Side-chain replacements in a minibinder against transglycosylase

The target was a transglycosylase: MKVTCNDGCKREFLVGEVKTKNVKADIEKTYFICPRCGKEYTVLLTDSKIRQEQQRLKELEKEQIALREKIVKDMSLLSQSLEGQMIG

The starting binder was: MKFSGKLSIKGIRLALMAEQFMKDGIAKKSEEEIAELVEEYAKEADKSDNFNKVADEFIKKVLED

Every structure and outcome described here was computed, and none was measured.

Mutant 1. The binder received I9S and K28H. Its I9 had rested against target V3, F13, F32 and Y41, and its K28 against target E61. The pair was predicted to make binding far less potent than in the starting design, which remained the incumbent. No reliable bound arrangement emerged. Serine was plausibly too small and polar for that largely aromatic patch, though K28H may have contributed.

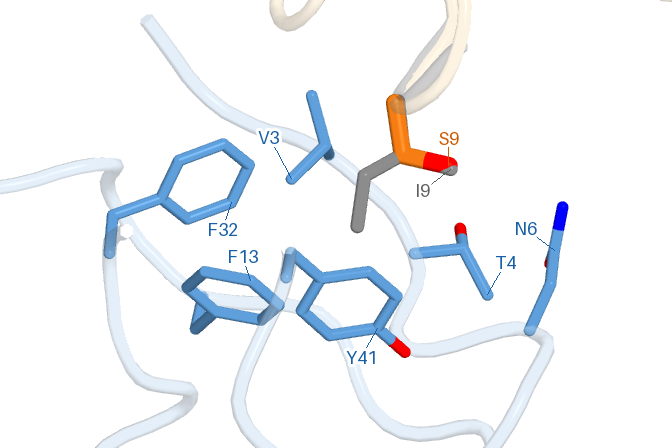
I9S overlaid on the earlier pose, with the old side chain gray, the new one orange, and target V3, T4, N6, F13, F32 and Y41 blue. In every panel, a dashed line is a polar contact in that particular model; only those that persist from model to model count as bonds in the text.

Mutant 2. R13L and M17V altered the binder's first helix. R13 had touched target F32 and hydrogen-bonded to the T42 backbone, while M17 had met target V43 and L44. The modelled grip was far looser than before. The binder could not be placed with confidence, leaving no contacts to explain the loss.

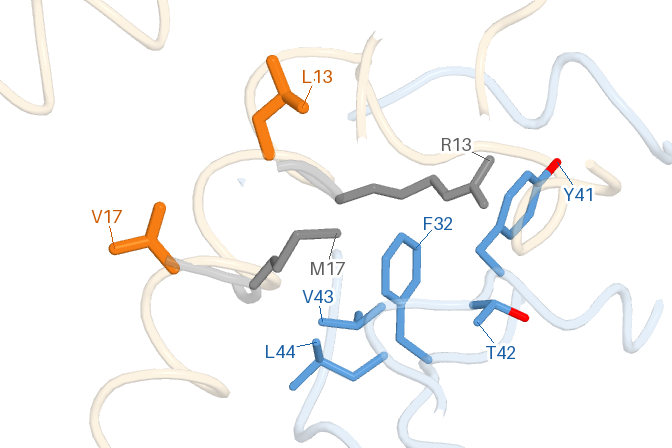
R13L and M17V overlaid on the earlier pose, beside target F32, T42, V43 and L44.

Mutant 3. D24E lengthened a binder residue that had grazed target Q54 and K58, and K28M replaced the lysine lying against target E61. Together they appeared detrimental to predicted binding. E24 reached target Q54 and formed a salt bridge with K58, but M28 found no lasting partner and binder I26 left Q54. Removing a positive charge beside E61 may have outweighed the new bridge.

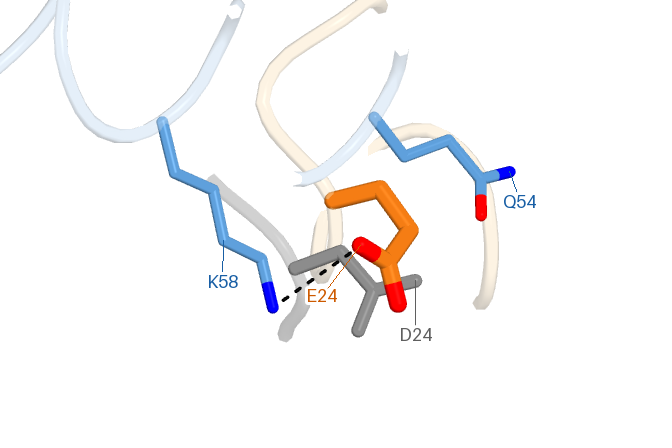
D24E with target Q54 and K58.

Mutant 4. L7R and F21M replaced binder residues that had leaned on target M1 and L44, respectively. With both in place, the binder was predicted to underperform the incumbent by a wide margin. No trustworthy pose resulted, so the cost of putting a charge against the greasy M1 side chain remained only a guess.

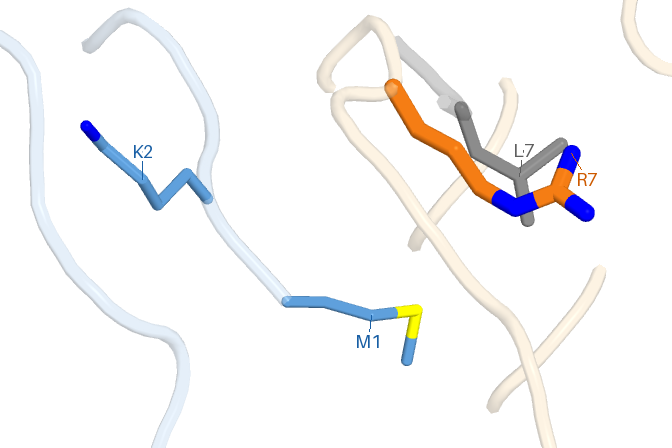
L7R with target M1 and K2.

Mutant 5. I9V trimmed the binder residue facing target V3, F13, F32 and Y41, and Q20Y enlarged one touching target L44. The computation suggested a more potent binder, and this became the incumbent. V9 retained only F32 and Y41, whereas Y20 kept L44 and added packing and a hydrogen bond with target Q54. Tyrosine's ring and hydroxyl probably suited this mixed nonpolar and polar surface, although neither replacement was tried alone.

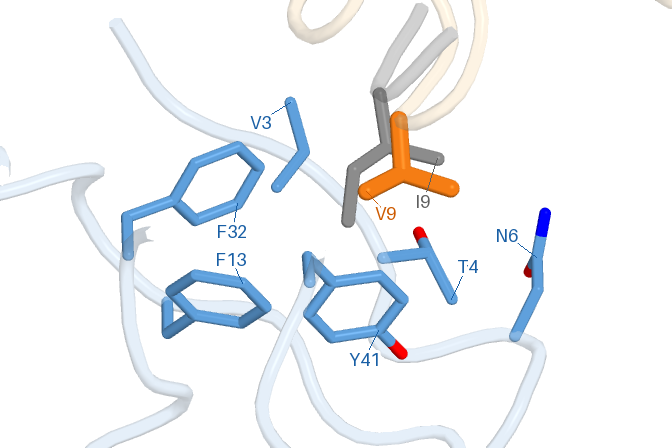
I9V with target V3, F13, F32 and Y41.

Mutant 6. S8V changed a binder loop residue that had skimmed target V3, and Y20H removed the tyrosine bridging target L44 and Q54. The predicted grip was much looser than the incumbent's. The binding mode became uncertain. Histidine may have been too short to do the tyrosine's job, but no contacts were available to support that.

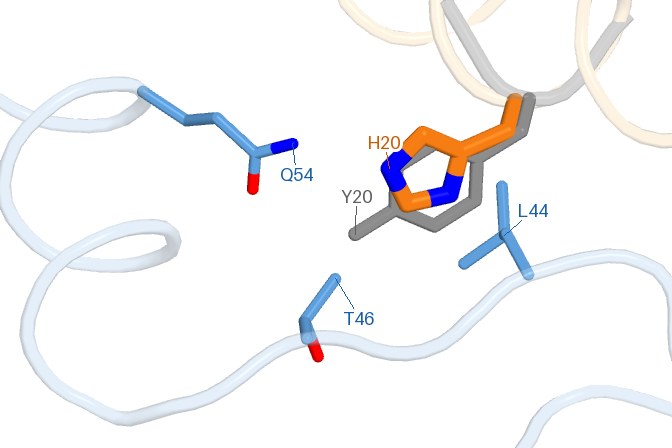
Y20H overlaid on the earlier pose, near target L44, T46 and Q54.

Mutant 7. L16Y came with M17A. Binder L16 had covered target V18, F32 and V43, and M17 had shared V43. The combination appeared beneficial to modelled binding and was carried forward. Y16 kept the leucine's partners, added target V15 and hydrogen-bonded to the G16 backbone, while A17 hardly reached the target. Binder D24 also gained a hydrogen bond to target Q54. The small alanine may have made room for the neighbouring ring to settle.

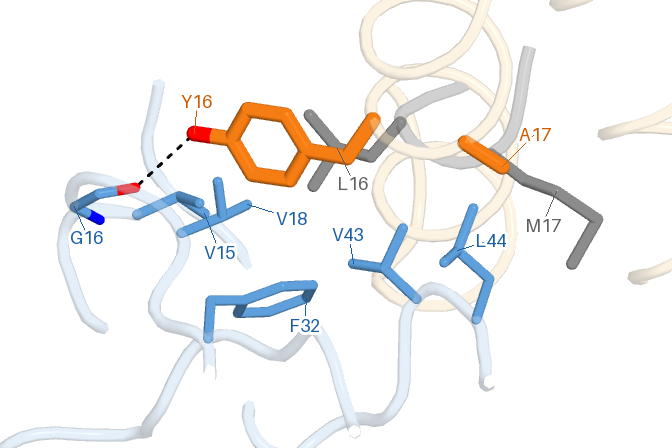
L16Y and M17A with target V15, G16, V18, F32, V43 and L44.

Mutant 8. L7T altered a binder contact with target M1, and Y20L the contact with target L44 and Q54. So modified, the binder fell far short of the incumbent in the prediction. T7 only brushed target K2 and V3, and L20 held L44 alone. Target Q54 lost its hydrogen bonds to binder positions 20 and 24, which, along with poorer coverage of M1, likely explained the drop.

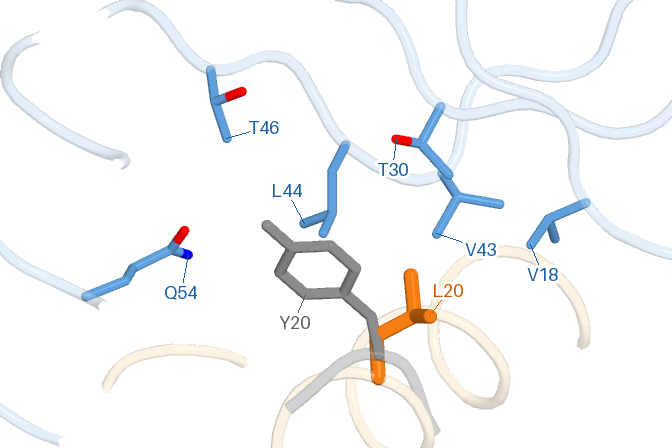
Y20L with target V43, L44, T46 and Q54.

Mutant 9. K6I replaced a binder lysine that had scarcely met target E12. D24S removed the aspartate that had hydrogen-bonded to target Q54 and paired with K58. The result was predicted to bind less potently than the incumbent. I6 made only glancing contact with target K2, as did S24 with K58. A short, neutral serine presumably could not stand in for the carboxylate.

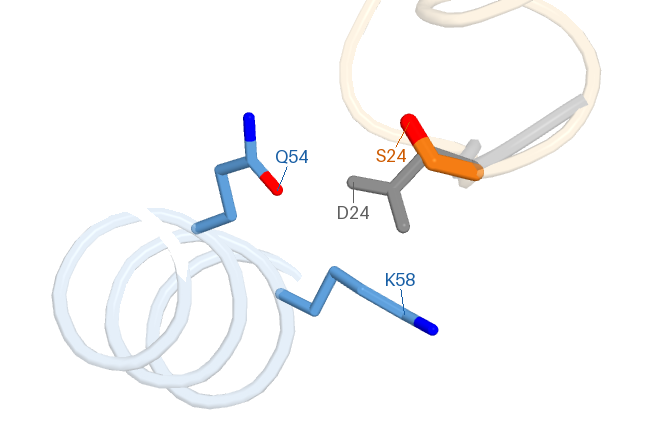
D24S with target Q54 and K58.

Mutant 10. Y20W and D24N changed two binder residues hydrogen-bonded to target Q54, with Y20 also on target L44 and D24 salt-bridged to target K58. The computed grip was looser than before. W20 spread over target L44, T46 and Q54 without the hydrogen bond, while N24 kept its bond but lost the bridge. Extra ring surface apparently did not repay the missing polar interactions.

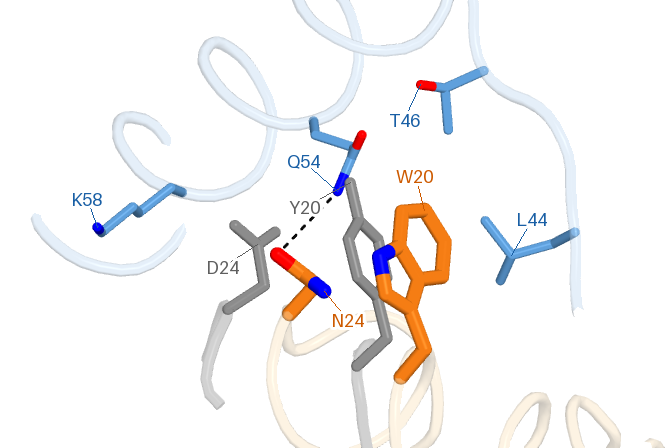
Y20W and D24N with target L44, T46, Q54 and K58.

Mutant 11. Y16I was paired with A17M. Binder Y16 had engaged target V15, V18, F32, V43 and the G16 backbone, while A17 had just grazed V43 and L44. The pair appeared highly detrimental to predicted binding. I16 lost V15 and the hydrogen bond, and M17 regained V43. This nearly reversed mutant 7, suggesting that a long hydrogen-bonding residue beside a small one fitted better than two aliphatic chains.

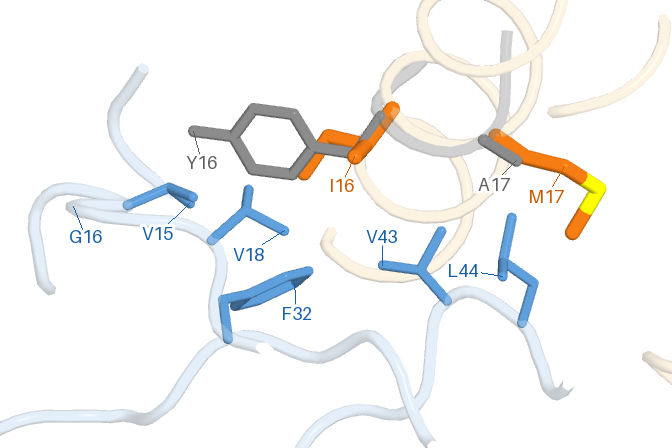
Y16I and A17M with target V15, G16, V18, F32, V43 and L44.

Mutant 12. I12M and R13M introduced adjacent methionines. Binder I12 had touched target M1, V3, V15 and F32, while R13 had lain on target F32 and Y41 and hydrogen-bonded to the T42 backbone. With both in place, the binder outperformed the incumbent in the model and succeeded it. The packing partners stayed, the T42 bond went, and binder V9 recovered F32. Flexible, uncharged chains may have conformed better to this hydrophobic face.

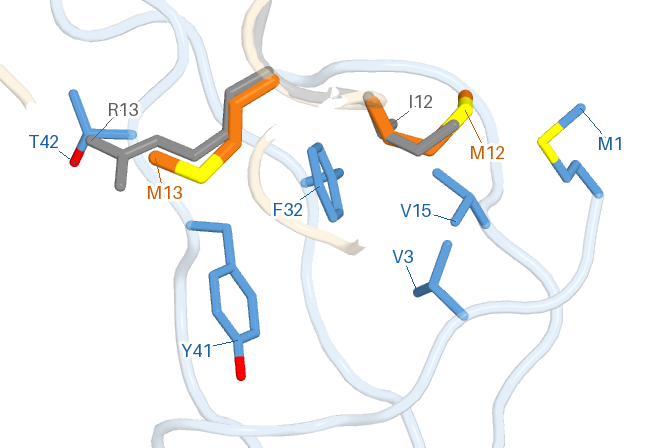
I12M and R13M with target M1, V3, V15, F32, Y41 and T42.

Mutant 13. Y16R replaced the binder tyrosine spanning target V15, G16, V18, F32 and V43, and F21W enlarged a ring resting on target L44. The mutant was predicted to be about as potent as the incumbent and was not kept. R16 lost V15 but preserved the other contacts, including the G16 hydrogen bond, while W21 met target Q54. Arginine's long stem and donor tip plausibly imitated tyrosine.

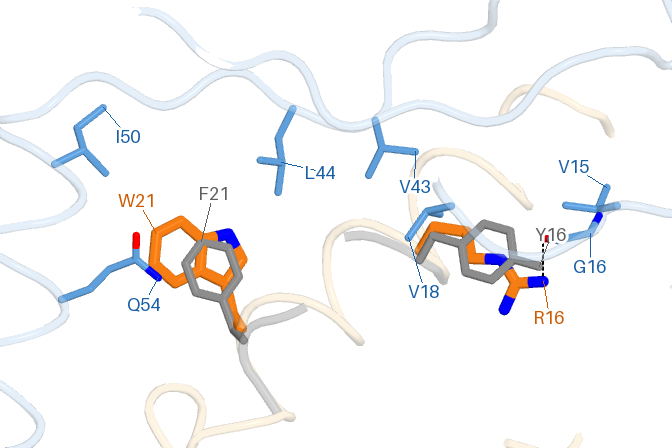
Y16R and F21W with target V15, G16, V18, V43, L44 and Q54.

Mutant 14. V9P and M13T changed binder residues that had shared target F32 and Y41, with V9 also touching target V3. The expected grip was far looser than before. P9 lost F32, T13 lost Y41, and binder F21 left target L44. Proline lacks a backbone NH and threonine is a poor helix former, so a disturbed helix may have compounded the thinner packing.

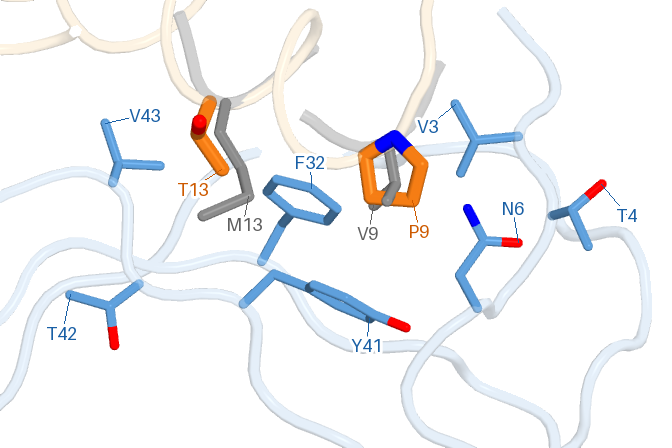
V9P and M13T with target V3, F32, Y41 and T42.

Mutant 15. F3I and I26E fell in binder loops, where F3 had touched target M1 and I26 had nestled against target Q54, L57 and K58. They appeared strongly detrimental to computed binding. I3 still reached M1, though binder L7 no longer did, and E26 made no persistent contact. Despite the nearby lysine, the surface around L57 probably called for a nonpolar partner.

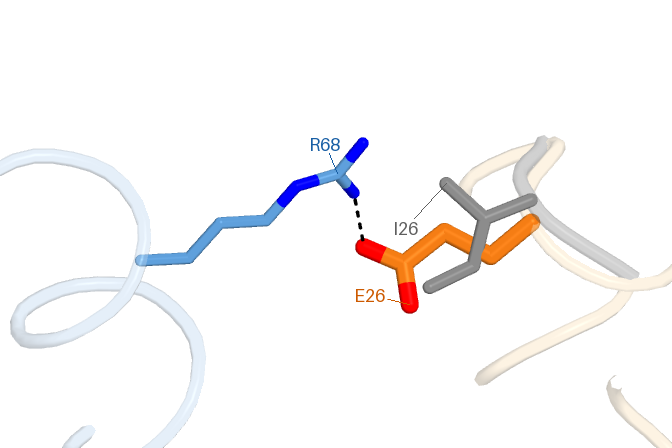
I26E with target R68, the earlier binder overlaid on the new pose.

Mutant 16. A55R and L63I lay in the binder's third helix, where neither original residue had kept contact with the target. Carrying both, the binder was predicted to outperform the incumbent and took its place. R55 lay against target V43 and hydrogen-bonded to the backbone of T42 and V43, while I63 stayed out of the interface. Arginine's reach was the likelier explanation, though an internal effect of L63I could not be excluded.

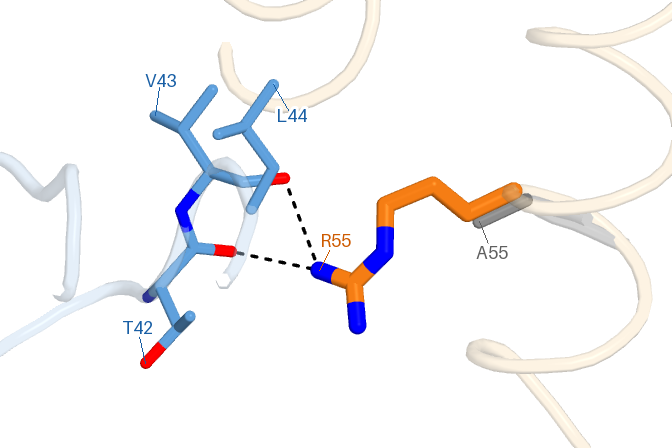
A55R with target T42, V43 and L44.

Mutant 17. Y20Q restored the binder's original glutamine where tyrosine had engaged target L44 and Q54, and F21Y modified a ring only fleetingly near those residues. The modelling suggested less potent binding than the incumbent's. Q20 and Y21 both touched L44, but the Q54 hydrogen bond vanished and binder R55 let go of target V43. Covering L44 alone was seemingly insufficient.

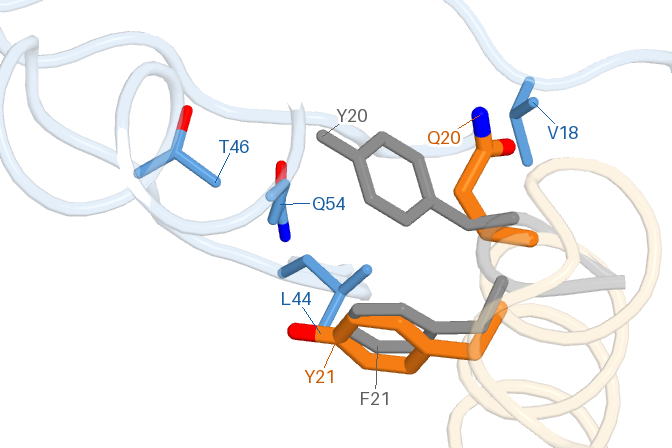
Y20Q and F21Y with target V18, L44, T46 and Q54.

Mutant 18. M13N replaced the binder methionine on target F32, Y41 and T42, and I26W the isoleucine on target Q54 and L57. The modelled grip loosened greatly. N13 touched F32 and V43 and hydrogen-bonded to the T42 backbone, but lost Y41. W26 kept the same partners. Binder M12 also lost target F32, and binder D24 its bridge to K58. A short polar residue may have suited the aromatic patch poorly, or the bulky tryptophan may have shifted the binder.

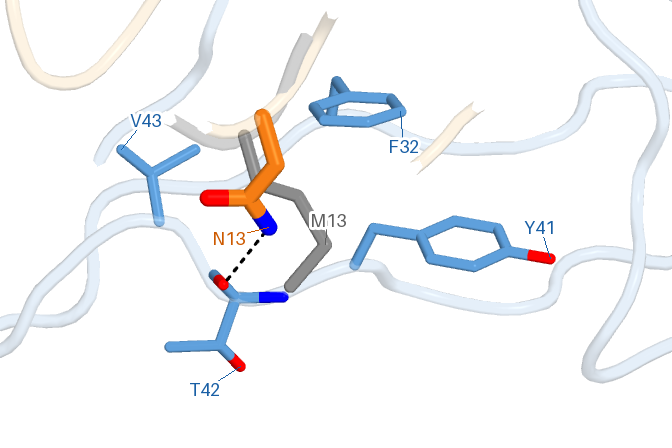
M13N with target F32, Y41, T42 and V43.

Mutant 19. M12E changed the binder residue surrounded by target M1, V3, V15 and F32, and Y20I the tyrosine on target L44 and Q54. The pair appeared detrimental to predicted binding. E12 kept the same neighbours, probably at the cost of partly burying a charge. I20 held only L44, and binder R55 lost target V43, so either replacement could have been responsible.

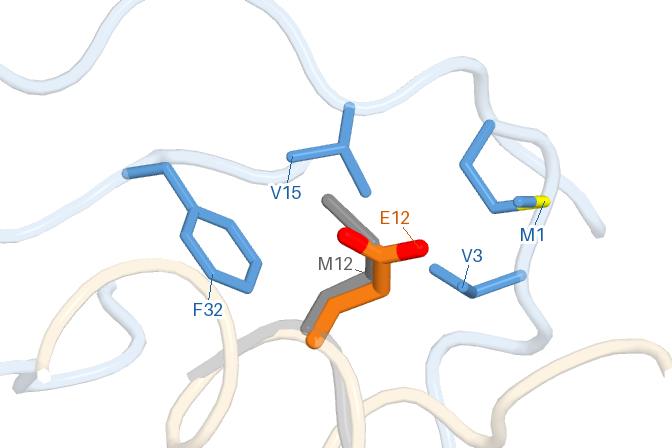
M12E with target M1, V3, V15 and F32.

The best design overall was mutant 16, which carried I9V, I12M, R13M, L16Y, M17A, Q20Y, A55R and L63I. It was predicted to bind far better than the starting design, with a confidently modelled interface.

Its sequence was: MKFSGKLSVKGMMLAYAAEYFMKDGIAKKSEEEIAELVEEYAKEADKSDNFNKVRDEFIKKVIED

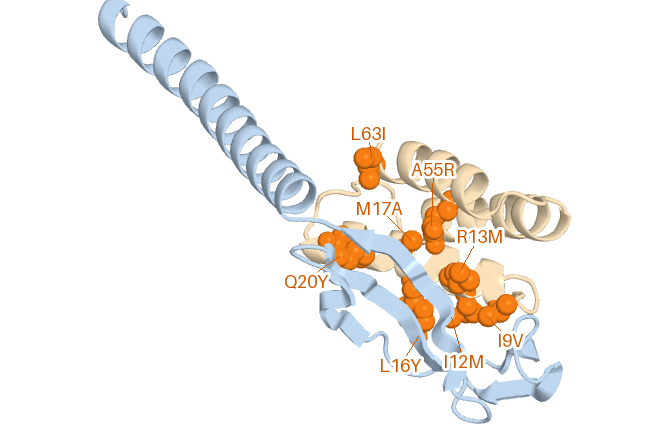
The final complex, with the target pale blue, the binder pale orange and the side chains that differ from the start as orange spheres.

Because replacements came in pairs, the preferences at single positions were inferences. The predictions favored a nonpolar face on the binder's first helix, with V9, M12 and M13 covering target M1, V3, V15, F32 and Y41, and binder loop residues F3 and L7 also resting on M1. Further along, they favored side chains that both packed and hydrogen-bonded. Binder Y16, beside a small A17, reached the target G16 backbone, and arginine looked a workable substitute. Binder Y20 spanned target L44 and Q54, and every mutant that replaced it fared worse.

Against the target's helix, the predictions favored binder aspartate 24 for K58, isoleucine 26 for Q54 and L57, and lysine 28 for E61. An arginine at binder position 55 added a hold on the backbone of target T42 and V43. They disfavored designs with polar or charged replacements at binder positions 7, 9 and 12, proline at 9, short or branched residues at 13, glutamate or tryptophan at 26, or no charge at 24 or 28.